The target was a bacterial globin domain-containing protein.

Target sequence: MAGPEPKEIVLASLSRCAGKEGFISSFYLRFMAASPDIPPYFRKTDFEKQNKMLLRSLMLSVGAMNGDSVSLKELGERAKSHDREHLNVHPTLYPFWLDALAQTVRQYDDKWTPLIDEAWRKTFQHVIDYMSRRY

Starting minibinder: DDEDEEKEFLSLLDEVQKEFLEFFKGDPEAQKVFKKLYKSIERSFKEQYKEAYKSDDDFPPELESEFSFIFFFLAMVALILKS

Predicted structure:
């Protein structure tokens, strides 16, 4: 029987972490403290705009993954329009995000091992690469 | 006022949960994880909002920053679990 894939390891680890009080808040505080450049991206003046942009991006990505031609067309139109009202988190911040996440997982996953740590870092590095290309 | 802002935010959280559960349709393990995350986020919001309400008349900027970060985190996790 083959071992679990990295995403399966991450999902199990996340389930353990999410069941514990303080996981999200600890991750937030660790990320916000990682660099003085980070908190400005999350100020009140950006709250509704950033949430709407994240939700739209998720919905379009879901549609594209499912082969929805309308979602694929809209993703193409956003890329061409140069009207990029999105999060604008600079890709240089993503390593801080990943490190804060991985350290918080170490704090909260009572089954933590170096294998679990590796799975989280590899899996989320793929997302970071994807997001960095689309910046 | 205060109650309107809290109700509006809780409605947004509910909408986000529904979208994530639909996003993971057919993947009960992922749905279970996001249900746990939603409960943790909702509890944290209600607790922090109750504390902030005692101190200020308006929705605190620090609380908005935390929940903007939370939505960013949820979007990143969703992309990973579907990729």
């Amino acid at each position: 029987m083959a071992g679990p894939e990295p995403k399966e390891i991450v999902l199990a680890s996340l389930s353990r972490c999410a069941g514990k009080e303080g996981f999200i808040s600890s991750f937030y505080l660790r990320f916000m403290a990682a660099s003085p450049d980070i908190p400005p991206y999350f100020r009140k003046t950006d709250f509704e705009k950033q949430n709407k942009m994240l939700l739209r991006s998720l919905m379009l990505s879901v549609g594209a993954m499912n082969g929805d031609s309308v979602s694929l067309k809209e993703l193409g139109e956003r890329a061409k329009s140069h009207d990029r009202e999105h999060l604008n988190v600079h890709p240089t911040l993503y390593p801080f995000w990943l490190d804060a996440l991985a350290q918080t997982v170490r704090q909260y996953d009572d089954k933590w091992t170096p294998l679990i740590d590796e799975a989280w870092r590899k899996t989320f590095q793929h997302v970071i690469d994807y997001m960095s290309r689309r910046y | 006022d205060d109650e309107d802002e809290e109700k509006e935010f809780l409605s947004l959280l509910d909408e986000v949960q529904k979208e994530f559960l639909e996003f993971f349709k057919g993947d009960p393990e992922a749905q279970k994880v996001f249900k746990k995350l939603y409960k943790s986020i909702e509890r944290s919001f209600k607790e922090q909002y109750k504390e902030a309400y005692k101190s200020d008349d308006d929705f605190p900027p620090e609380l908005e920053s935390e929940f903007s970060f939370i939505f960013f985190f949820l979007a990143m996790v969703a992309l990973i679990l579907k990729s």

All structures and outcomes below were computed predictions, with no experiment behind them.

## Variant 1: L81V

With L81V, the binder was predicted to bind far worse than the starting design. L81, in binder helix 3, had rested against the target's L11, and the variant had no reliable binding pose. Valine may have been too short to fill that space. Leucine stayed.

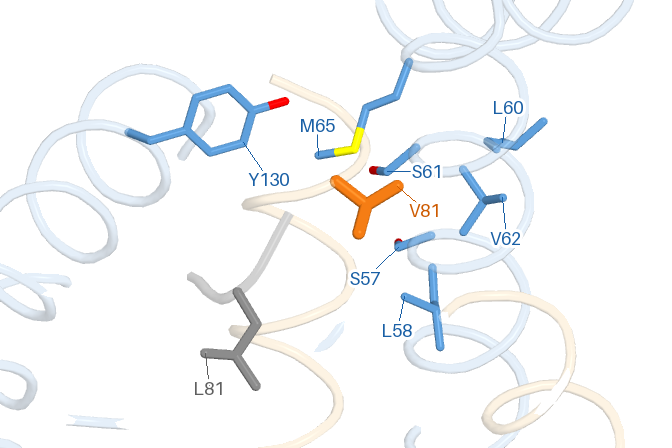
L81V overlaid on the earlier pose, with the old side chain gray, the new one orange and target residues, including L58, V62 and M65, blue. Throughout, dashed lines are the polar contacts of just the one model drawn; a bond that most other predictions lack is treated as absent in the text.

## Variant 2: F71R

In the model, F71R made the binder far less sticky toward the target. The ring of F71, in helix 3, had lain against target F47 and N51. With arginine, the binder could not be placed confidently, perhaps because partly burying a charge is costly. The replacement was dropped.

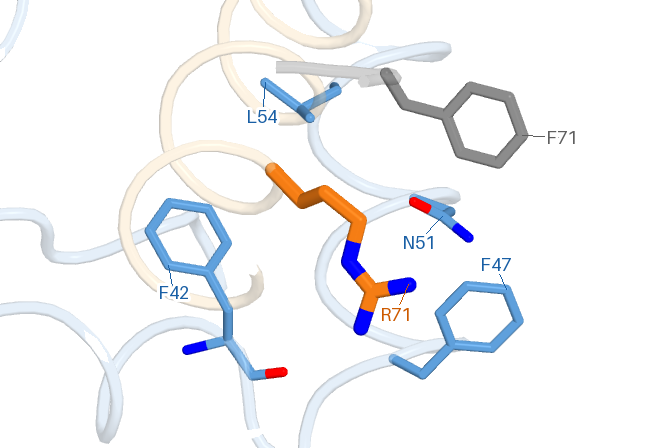
F71R overlaid on the earlier pose, with target F42, F47, N51 and L54.

## Variant 3: F69M

The predicted grip of the F69M variant neither tightened nor loosened appreciably. In helix 3, F69 had nestled among target F27, Y28, F31, M32 and F42. Methionine kept all but M32, suggesting that a flexible hydrophobic chain could stand in for the ring. The starting design remained the best so far.

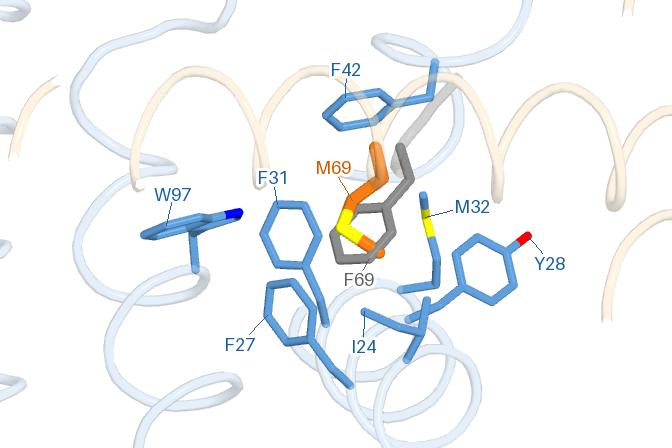
F69M among target F27, Y28, F31, M32 and F42.

## Variant 4: F23E and E66Y

With F23E and E66Y, the binder was expected to bind better. Position 23, in helix 1, gave up its packing against target L58, V62 and M65. In helix 3, Y66 lost the glutamate's hydrogen bond to target S25 but still met Y28, possibly a better partner for an aromatic ring. Binder S40 and I41 also gained contact with target A18 and I24, respectively. Neither replacement was tested alone, and both were carried forward.

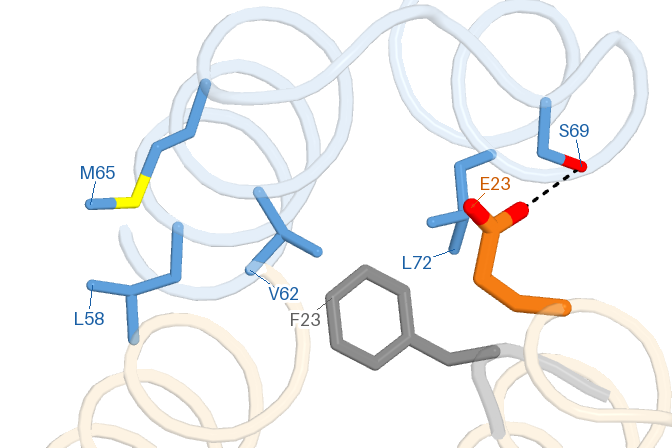
F23E with target L58, V62 and M65.

## Variant 5: Q48W, F72R and K82N

Together, Q48W, F72R and K82N left the modelled binder far less sticky. W48, in helix 2, gained packing on target Y28, while position 82, in helix 3, traded target N66 for hydrogen bonds to the backbone of A64 and M65. Binder F72 had sat against target V89, Y94 and W97, whereas arginine bonded to the backbone of H86 and L87. Losing that aromatic packing plausibly outweighed the new bonds, though the cause was not isolated. None was kept.

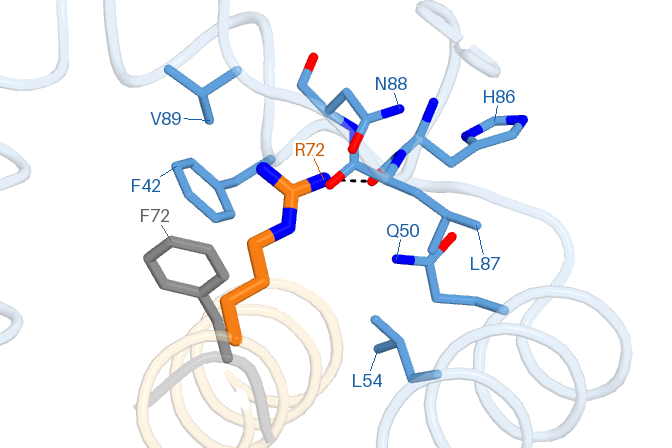
F72R with target H86, L87 and V89.

## Variant 6: L12M, F67D and F71W

The computed grip of the variant carrying L12M, F67D and F71W loosened sharply, and no dependable pose emerged. L12, in helix 1, had touched target L55. In helix 3, F67 had met target F47, and F71 target N51 and L54. A new charge or a bulkier ring could have disrupted this packing. All three replacements were discarded.

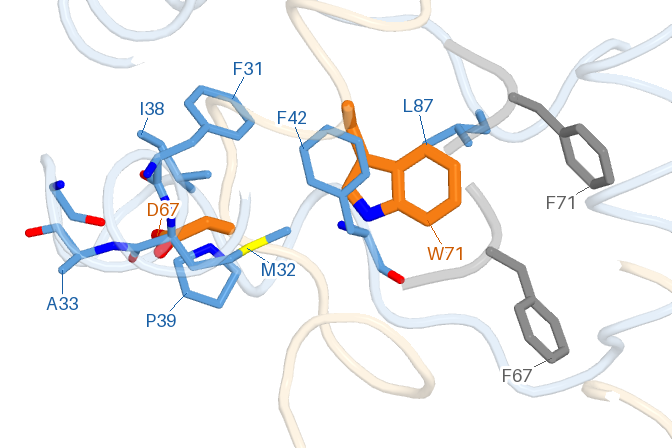
F71W and F67D overlaid on the earlier pose, with target F31, M32, P39 and F42.

## Variant 7: L37F

Once L37F was made, predicted binding was far worse. L37, in helix 2, had leaned on target L14, and with phenylalanine the binder's placement became uncertain. Hydrophobic character alone seemed insufficient, perhaps because the ring was too large. Leucine was retained.

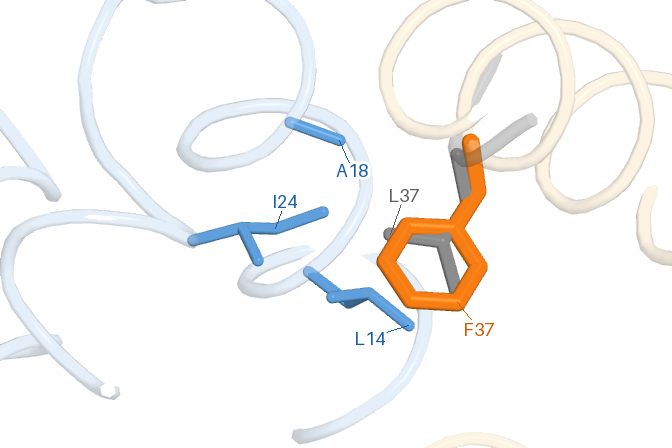
L37F with target L14, A18 and I24.

## Variant 8: E23H and E64L

E23H and E64L rendered the binder much less sticky in the prediction. Neither residue at binder position 23 made a lasting contact, and position 64, in helix 3, touched target F47 before and after, so local contacts did not explain the drop. The whole binder shifted, with its S40 losing target A18 and its S44 losing target I24 and S25. The pair was dropped.

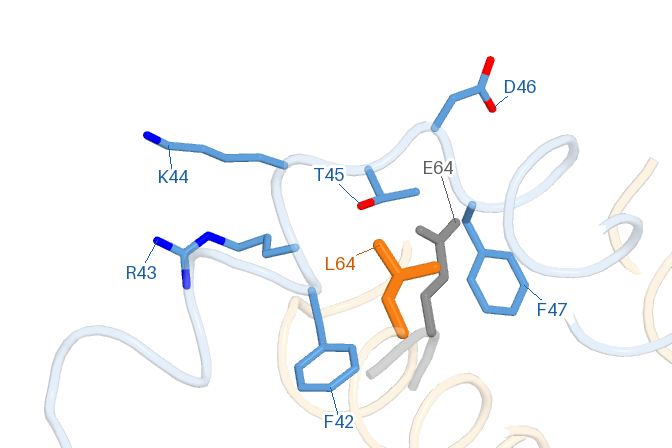
E64L with target F42, K44 and F47.

## Variant 9: F9Y

The modelled grip of the F9Y variant tightened. In the best design so far, F9 of helix 1 had no stable target contact, whereas tyrosine packed against target F47. Its hydroxyl may have suited a partly exposed site while the ring supplied packing. Binder Y66 also reached target S25, and the backbone of binder L81 bonded to target K7, although some other contacts lapsed. F9Y was carried forward.

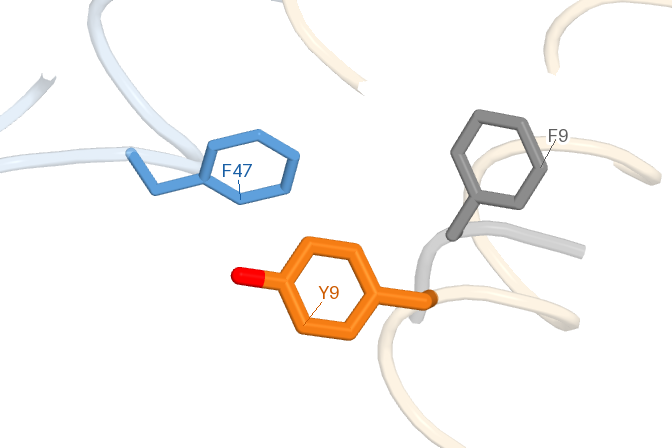
F9Y with target F47.

## Variant 10: E47I

With E47I, the binder was predicted to bind about equally well. The replacement removed a negative charge in helix 2 from beside target E21, but binder E15 now approached target E48, another like-charge pairing. The original repulsion may have been minor, or its relief offset. Glutamate stayed.

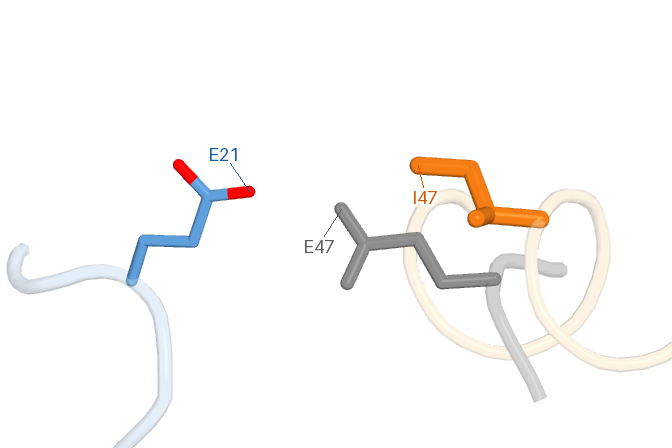
E47I with target E21.

## Variant 11: E64K and F71V

E64K and F71V left the binder's predicted stickiness essentially unchanged. K64 settled against target F47, which glutamate had only grazed, and binder position 71 exchanged target N51 for L54. A smaller hydrophobic residue thus seemed tolerable at 71, at least in this pairing. Neither replacement was adopted.

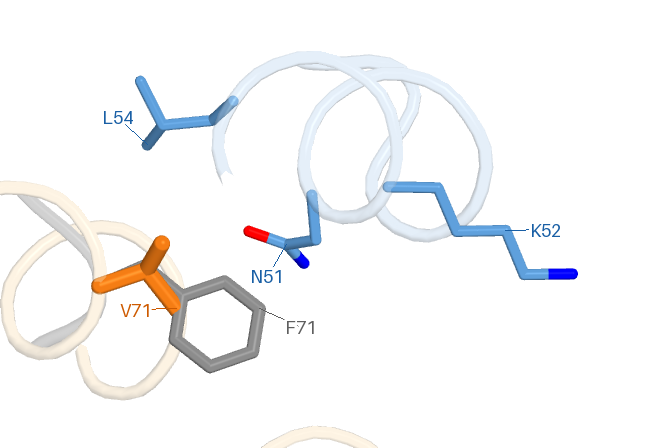
F71V with target N51, K52 and L54.

## Variant 12: E8K, E23R and E47R

With E8K, E23R and E47R, the computed grip loosened greatly. K8, in helix 1, removed a like-charge pairing with target E48, and R47 formed a salt bridge with target E21. However, binder E23 had by now been resting on target M59, while arginine merely brushed V62. The pose also shifted, separating binder M76 from target F124. Better charge pairing apparently could not compensate, and the set was discarded.

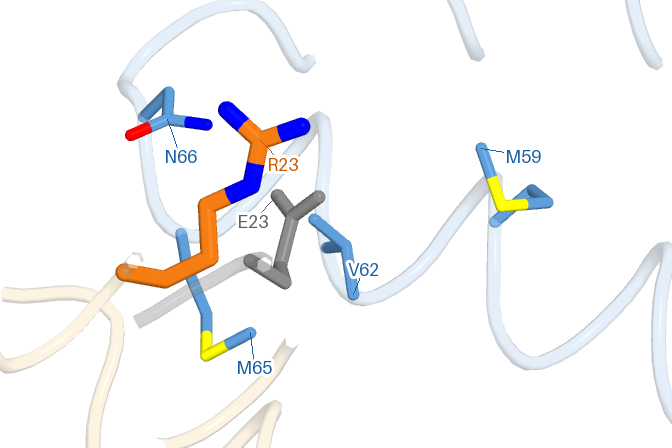
E23R with target M59, V62 and M65.

## Variant 13: S65L

After S65L, the binder was expected to bind about as well as before. In helix 3, serine had touched target Y28 and F42, and leucine added M32, P39 and R43. Meanwhile binder F69 lost target F42 and binder L81 lost its bond to target K7, so gains and losses may have cancelled. Serine stayed.

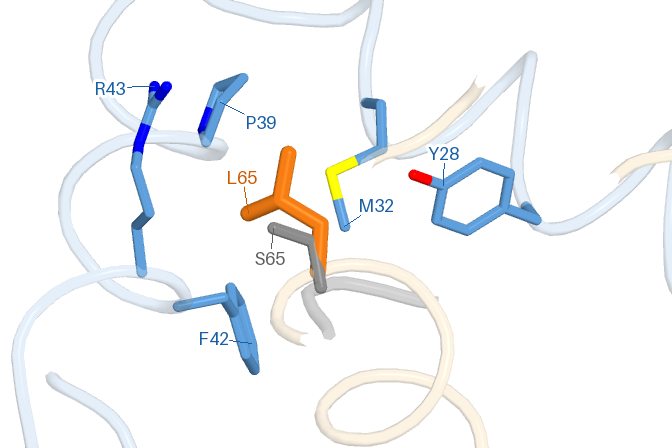
S65L with target Y28, M32, P39, F42 and R43.

## Variant 14: E19W and L79Y

In the model, E19W and L79Y made the binder less sticky. W19, in helix 1, met target M59, where glutamate had only skimmed L55. In helix 3, L79 had fitted against target V62, V127 and M131; tyrosine kept V127 but exchanged the others for M65 and Y130. The larger, more polar ring may have fitted less well, though either replacement could have been responsible. Both were dropped.

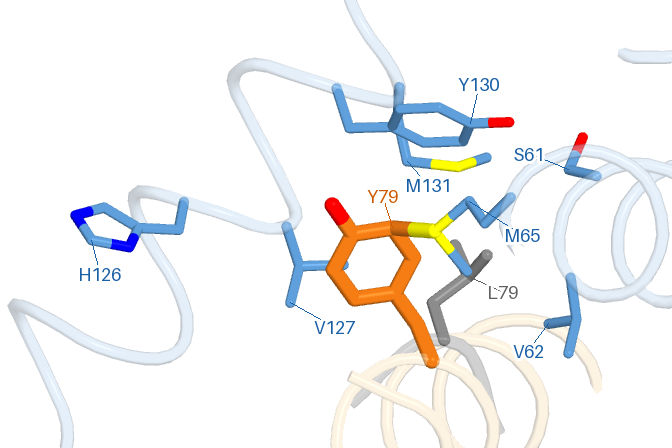
L79Y with target V62, M65, V127, Y130 and M131.

## Variant 15: L37N

The predicted grip of the L37N variant loosened drastically, leaving no credible pose. Asparagine is close to leucine in size but polar, a poor partner for target L14. Taken with L37F, this suggested that the site needed both hydrophobicity and a suitable shape. Leucine again stayed.

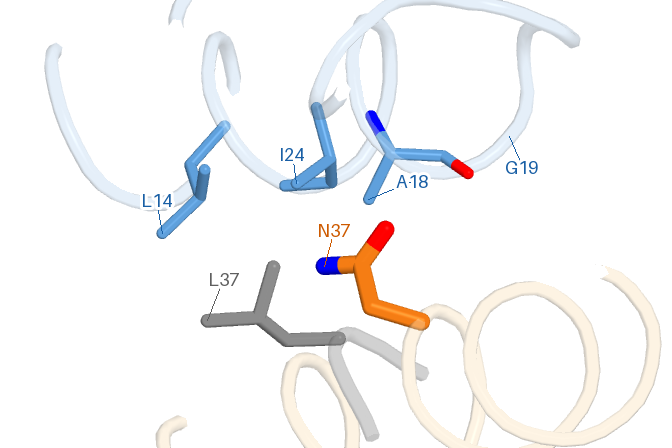
L37N overlaid on the earlier pose, with target L14, A18 and I24.

## Variant 16: F71M

With F71M, the binder was predicted to bind better. Phenylalanine had lain against the target's polar N51, whereas methionine reached its hydrophobic L54. An uncharged, flexible chain seemed to suit the site, consistent with the poor result for arginine and the apparent tolerance of valine. This became the best design so far.

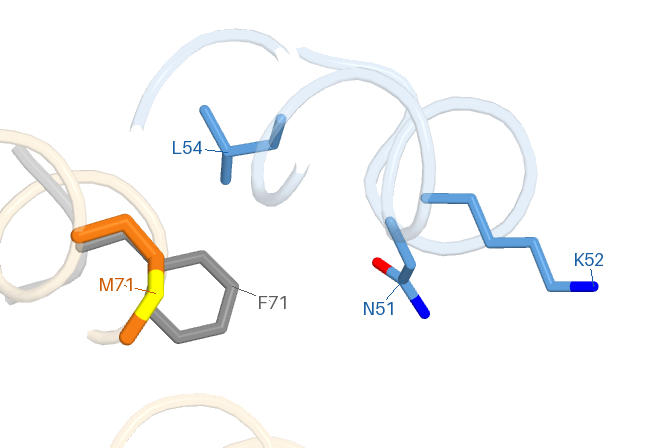
F71M with target N51, K52 and L54.

## Variant 17: E64Q

E64Q made the modelled binder neither noticeably more nor less sticky. Glutamine packed against target F47, which glutamate had scarcely reached. As in the variant containing E64K, that added contact brought no evident benefit, and the best design so far was unchanged.

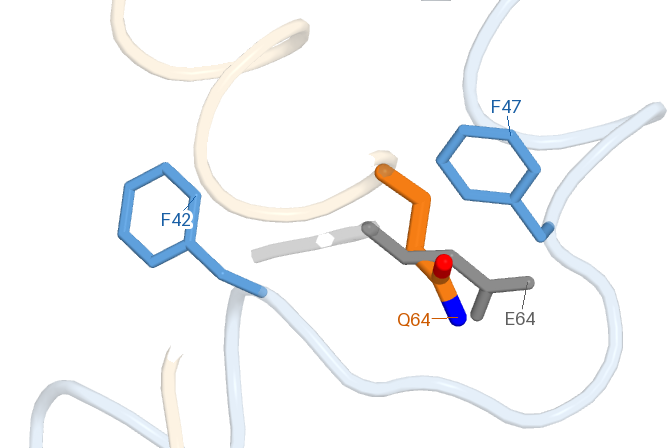
E64Q with target F42 and F47.

## Variant 18: P61E, E64Q and S68N

The computed grip tightened with P61E, E64Q and S68N, all in helix 3. E61 grazed target R43, where proline had made no lasting contact, and Q64 touched the target only lightly. Position 68 changed most: serine had brushed target F42 and T45, but asparagine hydrogen-bonded to the F42 backbone, packed against F47 and bonded through its own backbone to N51. Since E64Q alone had been neutral, S68N was a plausible contributor, though it was not isolated. All three were kept.

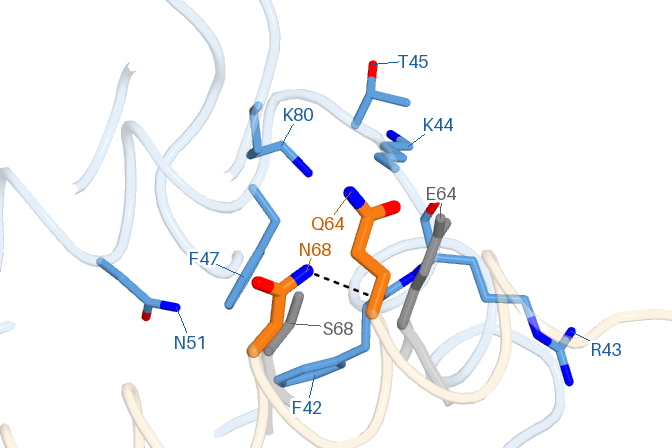
S68N and E64Q with target F42, R43, K44, T45, F47 and N51.

## Variant 19: Y66L and F73I

With Y66L and F73I, the binder was expected to bind far worse. L66 still met target Y28. In the same helix, F73 had spanned target I24, F27 and W97, but isoleucine reached only F27, and binder L37 also lost target L14. An underfilled pocket was a possible cause, although losing the ring at 66 could also have mattered. Neither replacement was kept.

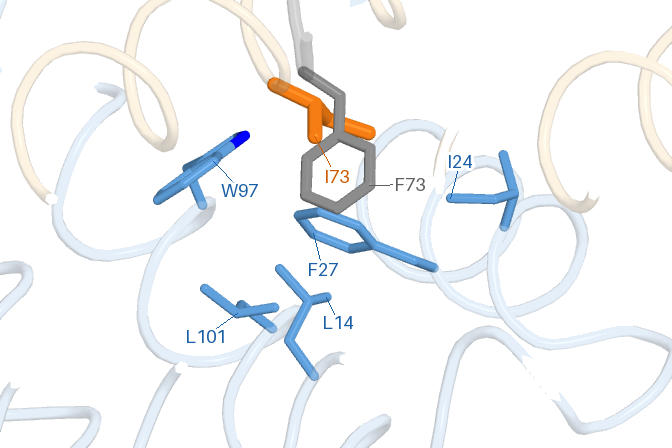
F73I with target I24, F27 and W97.

## The final design and what the target wanted

The best design overall was variant 18, carrying F9Y, F23E, P61E, E64Q, E66Y, S68N and F71M. It was predicted to bind far better than the starting design, with a confidently modelled interface.

Final sequence: DDEDEEKEYLSLLDEVQKEFLEEFKGDPEAQKVFKKLYKSIERSFKEQYKEAYKSDDDFPEELQSYFNFIMFFLAMVALILKS

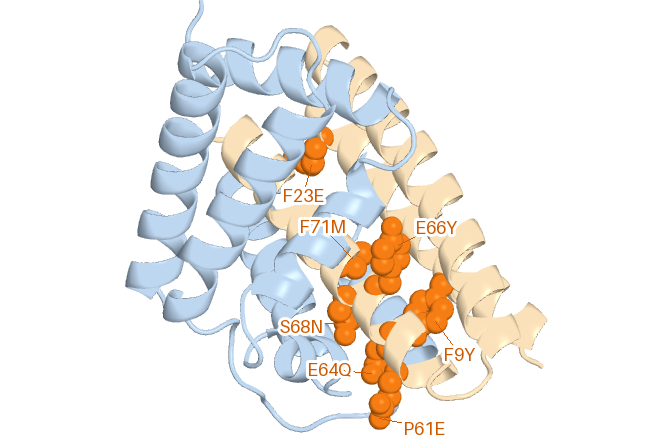
The final complex, with the target pale blue, the binder pale orange and side chains that differ from the start as orange spheres.

The predictions favored a largely hydrophobic face on binder helix 3. Aromatic F72 and F73 lay against the target's aromatic cluster around W97, while binder position 69 accepted phenylalanine or methionine. Binder M76, L79 and I80 covered the patch around target V127, although 76 and 80 were never varied. Leucine was preferred at binder positions 37, in helix 2, and 81, facing target L14 and L11 respectively.

Around this core, single replacements supported methionine at binder position 71 and tyrosine at 9. Tyrosine at 66 and a hydrogen-bonding asparagine at 68 were favored only as parts of combinations.

The predictions argued against a bulky or polar residue at 37, a shorter one at 81 and arginine at 71. Less directly, they disfavored charges at 67 and 72, a smaller side chain at 73 and tyrosine at 79. Extra contacts or better charge pairing at binder positions 47, 64 and 65 were not enough for a predicted gain; the favored designs kept the hydrophobic core closely fitted and added polar bonds around it.